Substitutions in a nanobody against a DUF1858 domain-containing protein

The starting design is a 126-residue nanobody (VHH) that sits with all three of its binding loops, the CDRs, against a mostly helical patch of a DUF1858 domain-containing protein from Actinomycetota. All structures and binding changes here are computed predictions, not experimental observations.

Target sequence: MSGAAPGKAAPGEGGRPRVRGSTTIAELLRRHPDGSARRLLAAIGVPCAYCGGAPREPITQAARRHGRDPGAFLRVFQALDEGWPADELIAAAQRKTDKKR

Starting design: EVQLQASGGGLVQAGGSLRLSCAASGRTDDLFTMAWFRQAPGKEREFVTAIYLIGNRTSYTDSVKGRFTISRDNAKNTVYLEMNSLKPEDTAVYYCATTEKYLTSLTRSESFYQYWGQGTQVTVSS

This is the structural model for those sequences.
Amino acid sequence: MSGAAPGKAAPGEGGRPRVRGSTTIAELLRRHPDGSARRLLAAIGVPCAYCGGAPREPITQAARRHGRDPGAFLRVFQALDEGWPADELIAAAQRKTDKKR
Amino acid sequence: EVQLQASGGGLVQAGGSLRLSCAASGRTDDLFTMAWFRQAPGKEREFVTAIYLIGNRTSYTDSVKGRFTISRDNAKNTVYLEMNSLKPEDTAVYYCATTEKYLTSLTRSESFYQYWGQGTQVTVSS
């Protein structure tokens, strides 16, 4: 059995899989019970999406619904496993990908 | 709504120290940045310092670096400004401000801050 990694709940044998594009918002919230996923969603401009319950949509679909780059969403939520993401990743996830005004 | 209460100001001799507090109440869960601004008589309000409430990054205006320290106590929803080696030019009303927007660089423009406290007077006698 591997030992616990610093700063996270102790991983089991083999650890947990990385966040994928198919990972749902509900799964992200459960993955980070300290509230960091909720705060990151707010930081990238998706606040209050979960006032009545976490949606079951994948993070890539959430990105598209908000006019964002799905790859940027994936990278910023993958980075959250290692701590609060770098500003460059957050900024990329904040950036709108279409020409809407 | 968010309410901010700044306190801890007073009269102090040059070279002295004060600690200001800014207590946040209301809907504080989504706040990302707390900042201190100050306004001396006859001058425009100016940026002093800011702290991200996640990740502990800070920024200071040049004139206070090494003398002022911003810190936070998340359990109390309170930010502190420790002011040391005070000078008469530090005399001002000090305002705390906060925002729900995540700013990917700590900004010094007051236009980015959504909520403001009433201010607390700091007077440094020579």
């Amino acid at each position: 059995m591997s030992g616990a990694a610093p700063g996270k709940a102790a991983p089991g044998e083999g650890g947990r899989p990385r966040v994928r594009g198919s990972t749902t918002i509900a799964e992200l919230l459960r993955r980070h019970p300290d509230g960091s996923a909720r705060r990151l969603l707010a930081a990238i401009g998706v606040p209050c999406a979960y006032c009545g319950g976490a949606p079951r949509e994948p993070i890539t679909q959430a990105a598209r619904r908000h006019g964002r780059d799905p790859g940027a969403f994936l990278r910023v939520f993958q980075a959250l496993d290692e701590g609060w993401p770098a500003d460059e990743l957050i900024a990329a996830a904040q950036r709108k990908t279409d020409k809407k005004r | 709504e968010v309410q901010l209460q700044a306190s801890g100001g007073g009269l102090v001799q040059a070279g002295g120290s004060l600690r200001l507090s800014c207590a946040a109440s209301g809907r504080t869960d989504d706040l990302f940045t707390m900042a201190w601004f100050r306004q001396a008589p006859g001058k425009e309000r100016e940026f002093v310092t800011a702290i991200y409430l996640i990740g502990n990054r800070t920024s200071y205006t040049d004139s206070v670096k090494g003398r002022f320290t911003i810190s936070r106590d998340n359990a109390k929803n309170t930010v502190y400004l420790e002011m040391n080696s005070l000078k008469p030019e530090d005399t001002a009303v000090y305002y705390c401000a906060t925002t729900e927007k995540y700013l990917t660089s700590l900004t010094r423009s007051e236009s980015f801050y959504q909520y403001w406290g009433q201010g607390t007077q700091v007077t440094v006698s020579s």

Residues are numbered sequentially along each chain, not by an antibody scheme. In CDR1, Asp29 and Leu31 make backbone hydrogen bonds to target Arg39, while Phe32 rests against target Arg39, Ala42, Ala43 and Trp84. In CDR2, Ile54 lies against target Arg39 and Trp84, and Arg57 forms a salt bridge with target Asp87. In CDR3, Tyr102 nestles against target Ala43, Trp84 and Ile90, with hydrogen bonds to Trp84 and Asp87 and a backbone hydrogen bond to Gln94. Binder Thr104 leans on target Asp87, Ile90 and Ala91.

Each candidate makes substitutions in the working design, the best binder so far, and is compared with it.

1. Which way does affinity move with Leu31 to Val and Phe32 to Tyr? Sharply downward, in the prediction. The candidate has no reliable placement on the target. Tyrosine adds a hydroxyl that may fit poorly beside target Ala42, Ala43 and Trp84, and branched valine could disturb the backbone bond to target Arg39. Either could be responsible.

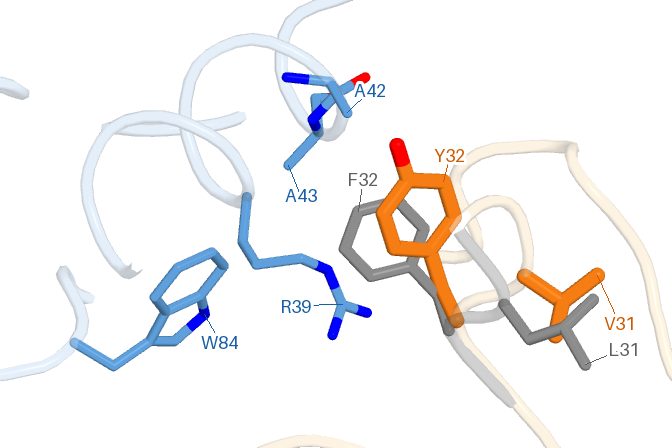
Phe32 to Tyr and Leu31 to Val on the earlier pose, with old side chains gray, new ones orange, and target Arg39, Ala42, Ala43 and Trp84 blue. In every panel, a dashed line is a polar contact in that particular model; the description keeps to bonds found in a majority of the models.

2. Would you keep or drop Phe32 to Asp with Ile54 to Leu? Drop it; predicted binding suffers badly. No convincing complex forms. Aspartate puts a small charged group where a ring covered largely nonpolar surface, which is probably costly, while leucine reshapes the contact with target Arg39 and Trp84.

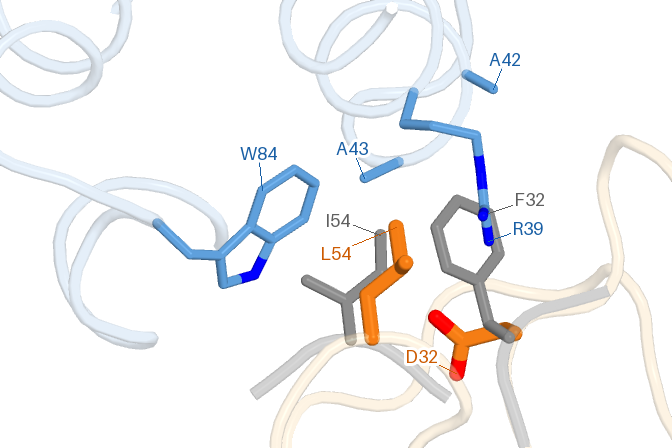
Phe32 to Asp and Ile54 to Leu on the earlier pose, beside target Arg39, Ala42, Ala43 and Trp84.

3. Leu31 to Phe and Ile54 to Lys: keep or toss? Toss; modelled binding is far worse. The binder's position becomes uncertain. Lysine would bring a positive charge next to target Arg39, so repulsion is plausible, though its effect cannot be separated from the phenylalanine's.

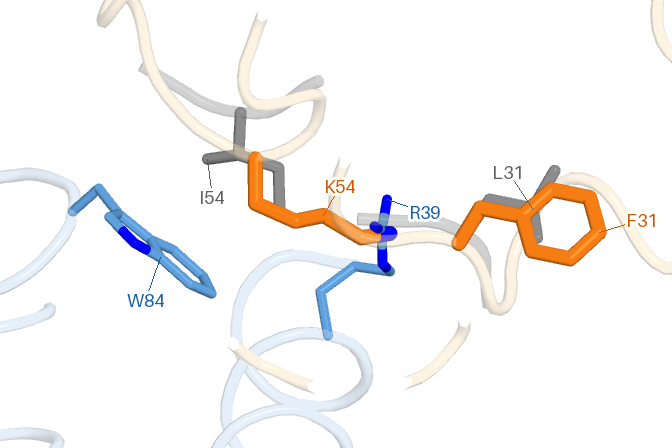
Ile54 to Lys and Leu31 to Phe on the earlier pose, near target Arg39 and Trp84.

4. How do Phe32 to Glu and Tyr102 to Ile affect recognition of the target? Predicted recognition suffers greatly. Both rings that lay against target Ala43 and Trp84 are gone, along with the tyrosine hydroxyl. Losing so much packing likely explains why no dependable pose emerges.

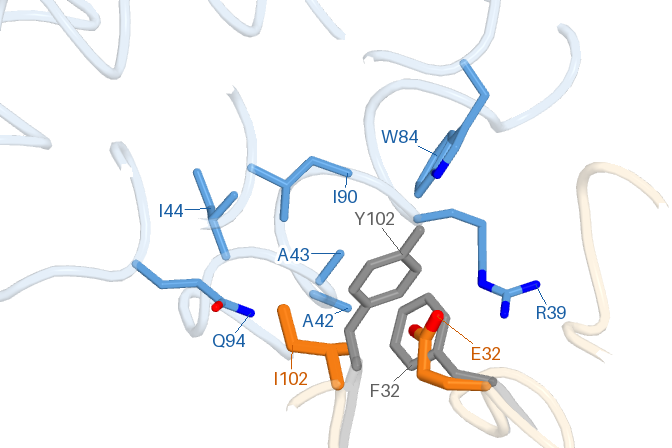
Tyr102 to Ile and Phe32 to Glu on the earlier pose, with target Arg39, Ala43, Trp84 and Ile90.

5. Where does affinity go with Asp30 to Ser, Leu31 to Phe and Thr104 to Ala? Steeply downward, as computed. In the working design, Asp30 only grazes target Arg39, Leu31 bonds to it through the backbone, and Thr104 meets target Asp87, Ile90 and Ala91. Trimming the threonine may cost packing, but the candidate gives no trustworthy structure to check.

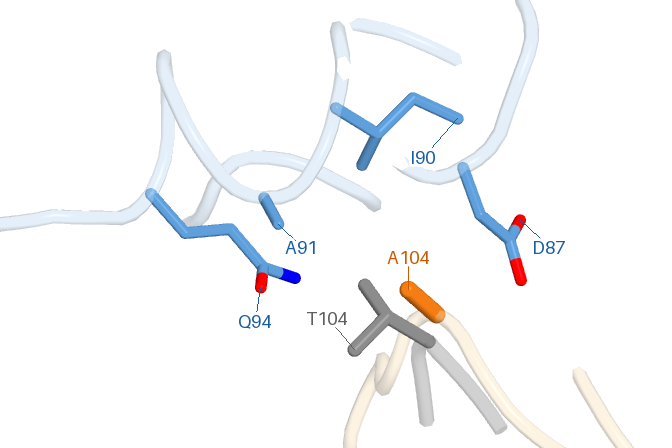
Thr104 to Ala on the earlier pose, facing target Asp87, Ile90, Ala91 and Gln94.

6. Is Asp29 to Glu with Tyr52 to Phe one to keep or drop? Drop it; expected binding is much weaker. Binder Asp29 bonds to target Arg39 through the backbone, and binder Tyr52 scarcely reaches target Asp87. These contacts do not explain why such conservative substitutions leave the pose unresolved.

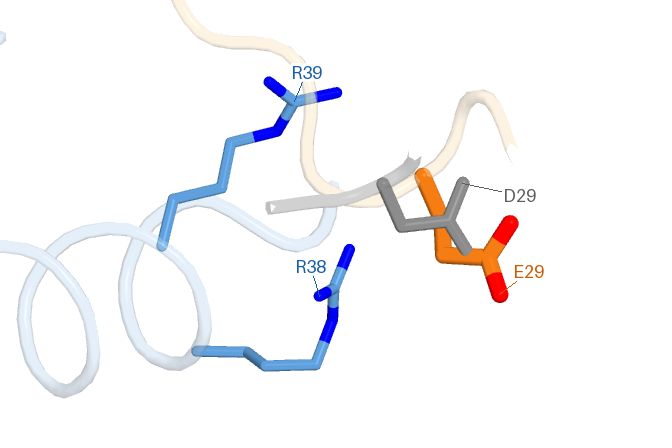
Asp29 to Glu beside target Arg38 and Arg39.

7. Asp30 to Ser, Thr104 to Ala and Ser105 to Ala: keep or toss? Toss; predicted binding worsens severely. No clear binding arrangement remains. Binder Asp30 is peripheral and Ser105 has no lasting target contact, so reduced packing at position 104 or a change in loop shape may be involved.

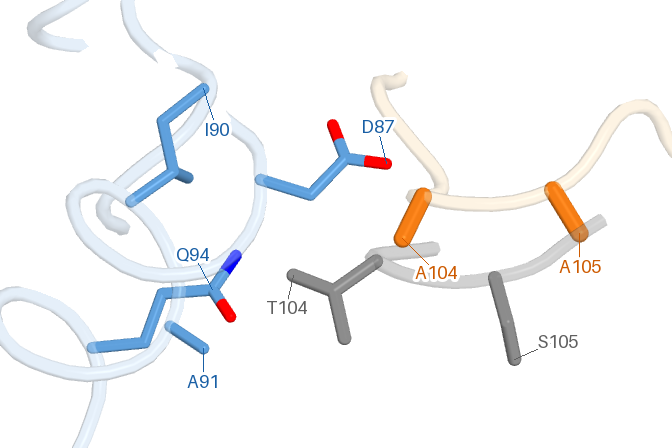
Thr104 to Ala and Ser105 to Ala near target Asp87, Ile90, Ala91 and Gln94.

8. What do Phe32 to Glu and Arg57 to Glu do to recognition? It is predicted to suffer heavily. The binder loses an aromatic contact, and its salt bridge to target Asp87 would become a meeting of negative charges. Either change could account for the lack of a credible complex.

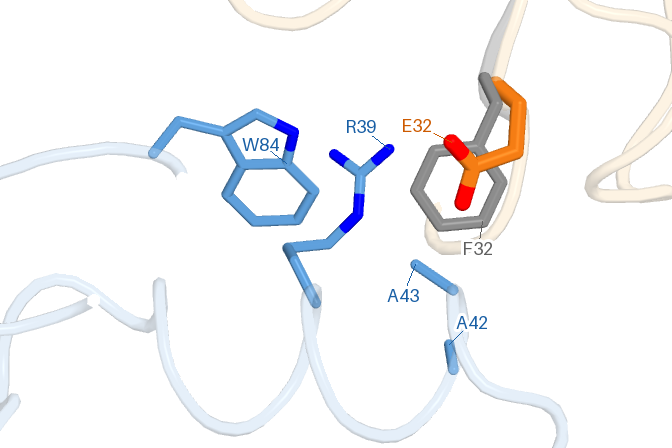
Phe32 to Glu on the earlier pose, against target Arg39, Ala42, Ala43 and Trp84.

9. Which direction does affinity take with Gly55 to Thr and Leu103 to Asn? Upward, in the prediction. Neither old residue touched the target steadily. Now Thr55 rests on target Trp84 and Asn103 brushes target Gln94, although binder Thr104 loses contact with target Ala91. Covering more of the tryptophan is a plausible benefit, but neither substitution is tested alone. Both enter the working design.

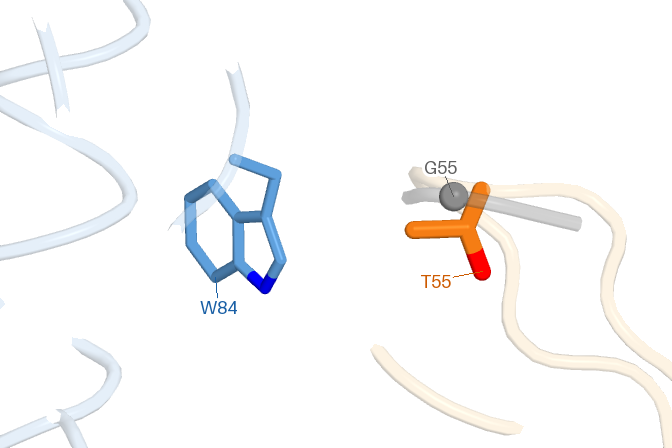
Gly55 to Thr next to target Trp84.

10. Would you keep or drop Leu31 to Tyr with Ile54 to Tyr? Drop it; computed binding is far poorer. The candidate cannot be placed with any certainty. Binder Ile54 fits against target Arg39 and Trp84, where a large ring may crowd its neighbours, and the tyrosine at 31 could also disturb CDR1.

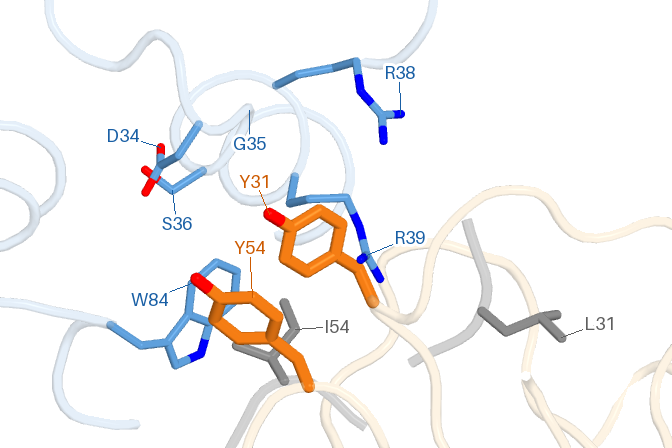
Ile54 to Tyr and Leu31 to Tyr on the earlier pose, near target Arg38, Arg39 and Trp84.

11. Ile54 to Leu, Arg57 to Ser and Tyr102 to Ile: keep or toss? Toss; predicted binding falls a long way. Serine cannot form the salt bridge to target Asp87, isoleucine cannot supply tyrosine's side-chain hydrogen bonds, and leucine alters the fit at target Trp84. Together these probably explain the unsettled pose.

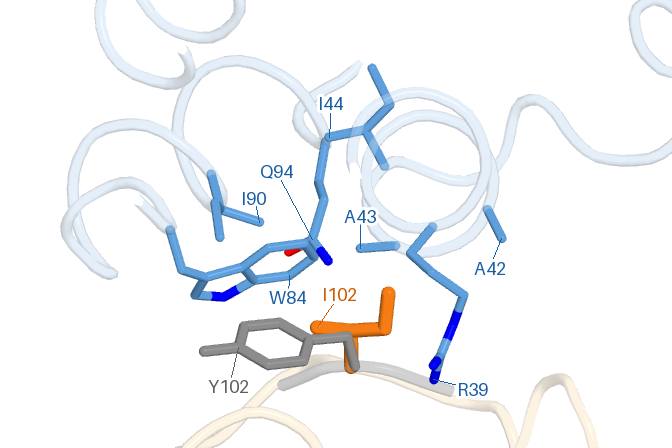
Tyr102 to Ile on the earlier pose, among target Ala43, Trp84, Ile90 and Gln94.

12. How does recognition respond to Asp30 to Ser, Leu31 to Phe and Thr104 to Ala in the current working design? Predicted recognition improves. Asp30, which by now forms a salt bridge with target Arg38, becomes a serine that skims target Arg39. Phe31 retains the backbone bond to that same Arg39. Ala104 still touches target Asp87 but lacks the hydrogen bond Thr104 was making there. These contacts do not explain the gain. The identical substitutions fare very badly in candidate 5, so their value evidently depends on binder Thr55, Asn103 or both. All three are carried forward.

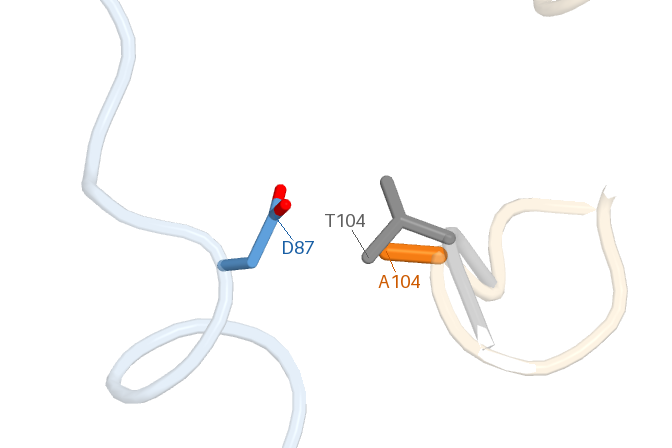
Thr104 to Ala beside target Asp87, with the old binder laid onto the new pose.

13. Which way does affinity shift with Ser30 to Asp, Phe32 to Leu and Ser105 to Ala? Far downward, as modelled. No reliable pose is found. Leucine is hydrophobic but lacks phenylalanine's broad face, which suggests that shape matters against target Arg39 and Trp84. The two serines have little target contact, though replacing them may contribute.

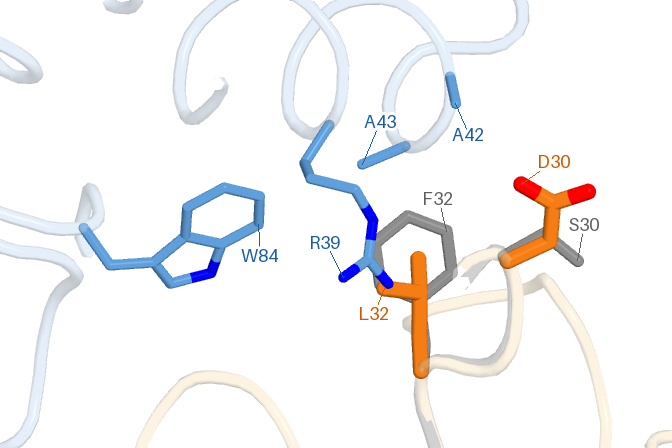
Phe32 to Leu and Ser30 to Asp on the earlier pose, by target Arg39, Ala42, Ala43 and Trp84.

14. Should Arg57 to Glu with Tyr102 to Phe be kept or dropped? Dropped; predicted binding suffers greatly. The binder adopts a different pose, with Glu57 against target Pro33 and Phe102 against target Asp34, Ser36 and Trp84. Both old side chains bonded to target Asp87, so those links likely help set the binder's orientation.

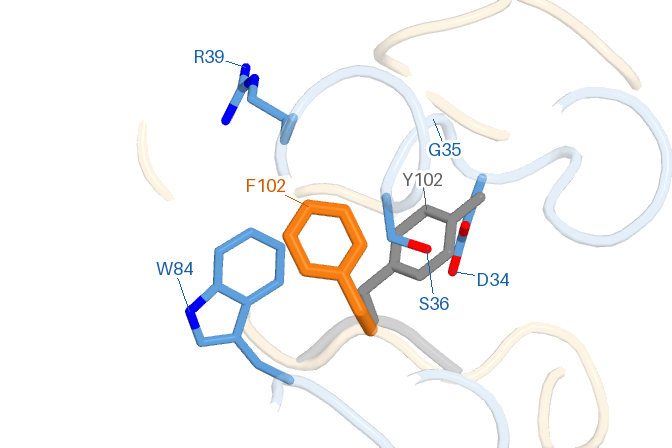
Tyr102 to Phe near target Asp34, Ser36 and Trp84, with the old binder laid onto the new pose.

15. Phe31 to Met and Tyr102 to His: keep or toss? Toss; expected binding is much worse. The complex is poorly defined. Histidine is shorter and more polar than tyrosine, and may be unable to cover target Ala43 and Ile90 while reaching Asp87. The methionine's share is unknown.

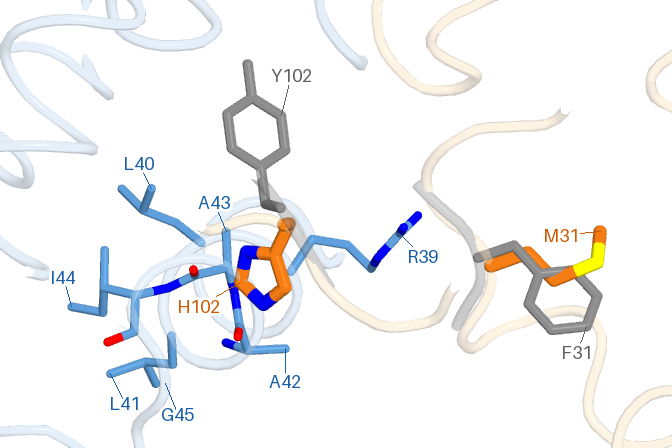
Tyr102 to His and Phe31 to Met on the earlier pose, along target Arg39 through Gly45.

16. What happens to recognition with Phe31 to Gln and Ile54 to Tyr? It deteriorates sharply in the prediction. Glutamine could in principle keep the backbone bond to target Arg39, so crowding at binder position 54 is the readier explanation, but there is no firm pose to confirm it.

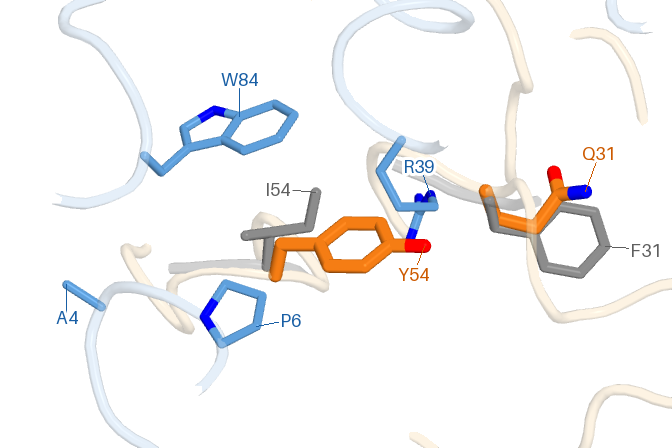
Ile54 to Tyr and Phe31 to Gln on the earlier pose, with target Ala4, Pro6, Arg39 and Trp84.

17. Where does affinity head with Ile54 to Leu and Tyr102 to Lys? Steeply downward, as computed. The binder finds no definite seat. Flexible, charged lysine is probably a poor replacement for a ring against target Ala43, Trp84 and Ile90, and leucine's different branching may add to the loss.

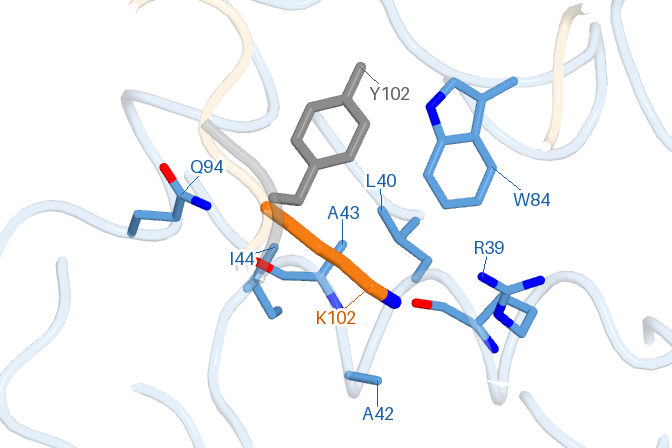
Tyr102 to Lys on the earlier pose, near target Arg39, Ala43, Trp84 and Gln94.

18. Would you keep or drop Thr33 to Ile with Thr107 to Val? Keep it; predicted binding improves. Neither position touches the target consistently before or after, so contacts offer no explanation. Both substitutions remove a hydroxyl while preserving branching near the backbone, which might support the loops from within. Both join the working design.

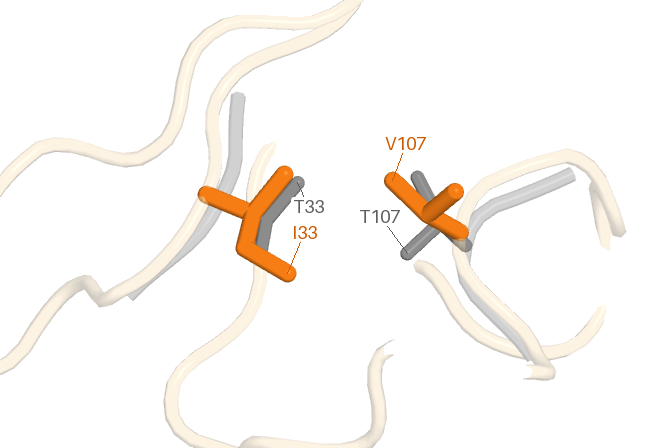
Thr33 to Ile and Thr107 to Val, with no target residue close enough to draw.

19. Phe32 to Val and Ile54 to Phe: keep or toss? Toss; modelled binding worsens drastically. No convincing arrangement appears. Both old residues lie against target Arg39 and Trp84, yet bulk does not seem transferable between them: valine may leave a gap while phenylalanine overfills its space.

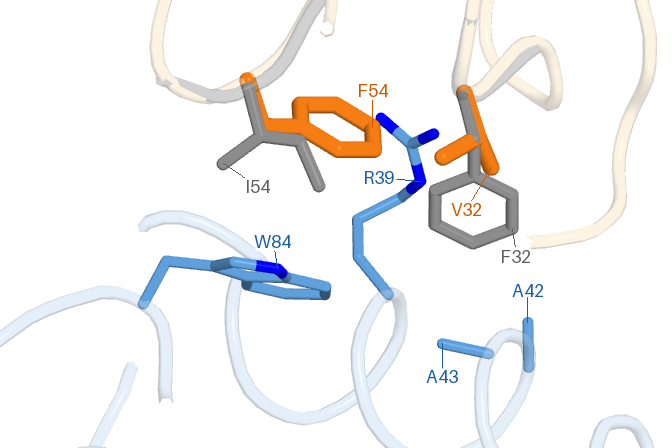
Phe32 to Val and Ile54 to Phe on the earlier pose, against target Arg39, Ala42, Ala43 and Trp84.

The best design overall is candidate 18, predicted to bind far better than the start. It carries Asp30 to Ser, Leu31 to Phe, Thr33 to Ile, Gly55 to Thr, Leu103 to Asn, Thr104 to Ala and Thr107 to Val, and its interface is modelled with confidence.

Final design: EVQLQASGGGLVQAGGSLRLSCAASGRTDSFFIMAWFRQAPGKEREFVTAIYLITNRTSYTDSVKGRFTISRDNAKNTVYLEMNSLKPEDTAVYYCATTEKYNASLVRSESFYQYWGQGTQVTVSS

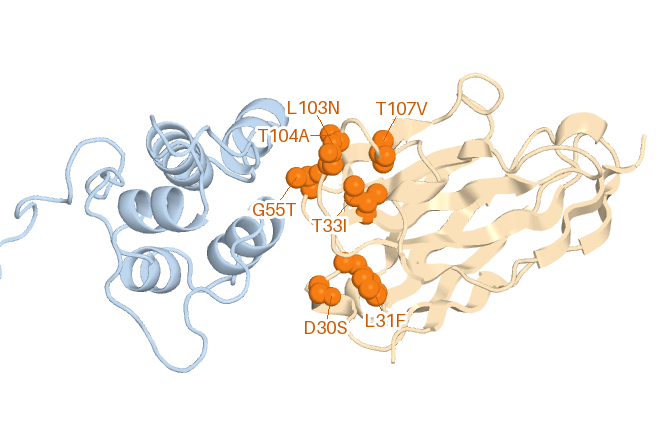
The whole final complex, with the target pale blue, the binder pale orange and side chains that differ from the start as orange spheres.

The predictions favor a binder that covers target Arg39, Ala42, Ala43, Trp84 and Ile90 with well-fitted, largely nonpolar side chains: an aromatic Phe32, a compact branched Ile54, and Tyr102 with both ring and hydroxyl. They also favor polar links around that patch, with positive Arg57 and the Tyr102 hydroxyl engaging target Asp87, and backbone bonds running from binder positions 29 and 31 to target Arg39 and from 102 to target Gln94.

They disfavor charge or lost bulk at binder positions 32 and 102, rings or positive charge at 54, and removal of the links to target Asp87. Every candidate altering 32, 54, 57 or 102 fares far worse, though none changes just one residue. The predicted gains come in groups around these positions, including a small Thr55 against target Trp84 and nonpolar residues at 33 and 107. Phe31, Ser30 and Ala104 help as a set only once Thr55 and Asn103 are present, so a rejected combination can be worth revisiting when its surroundings change.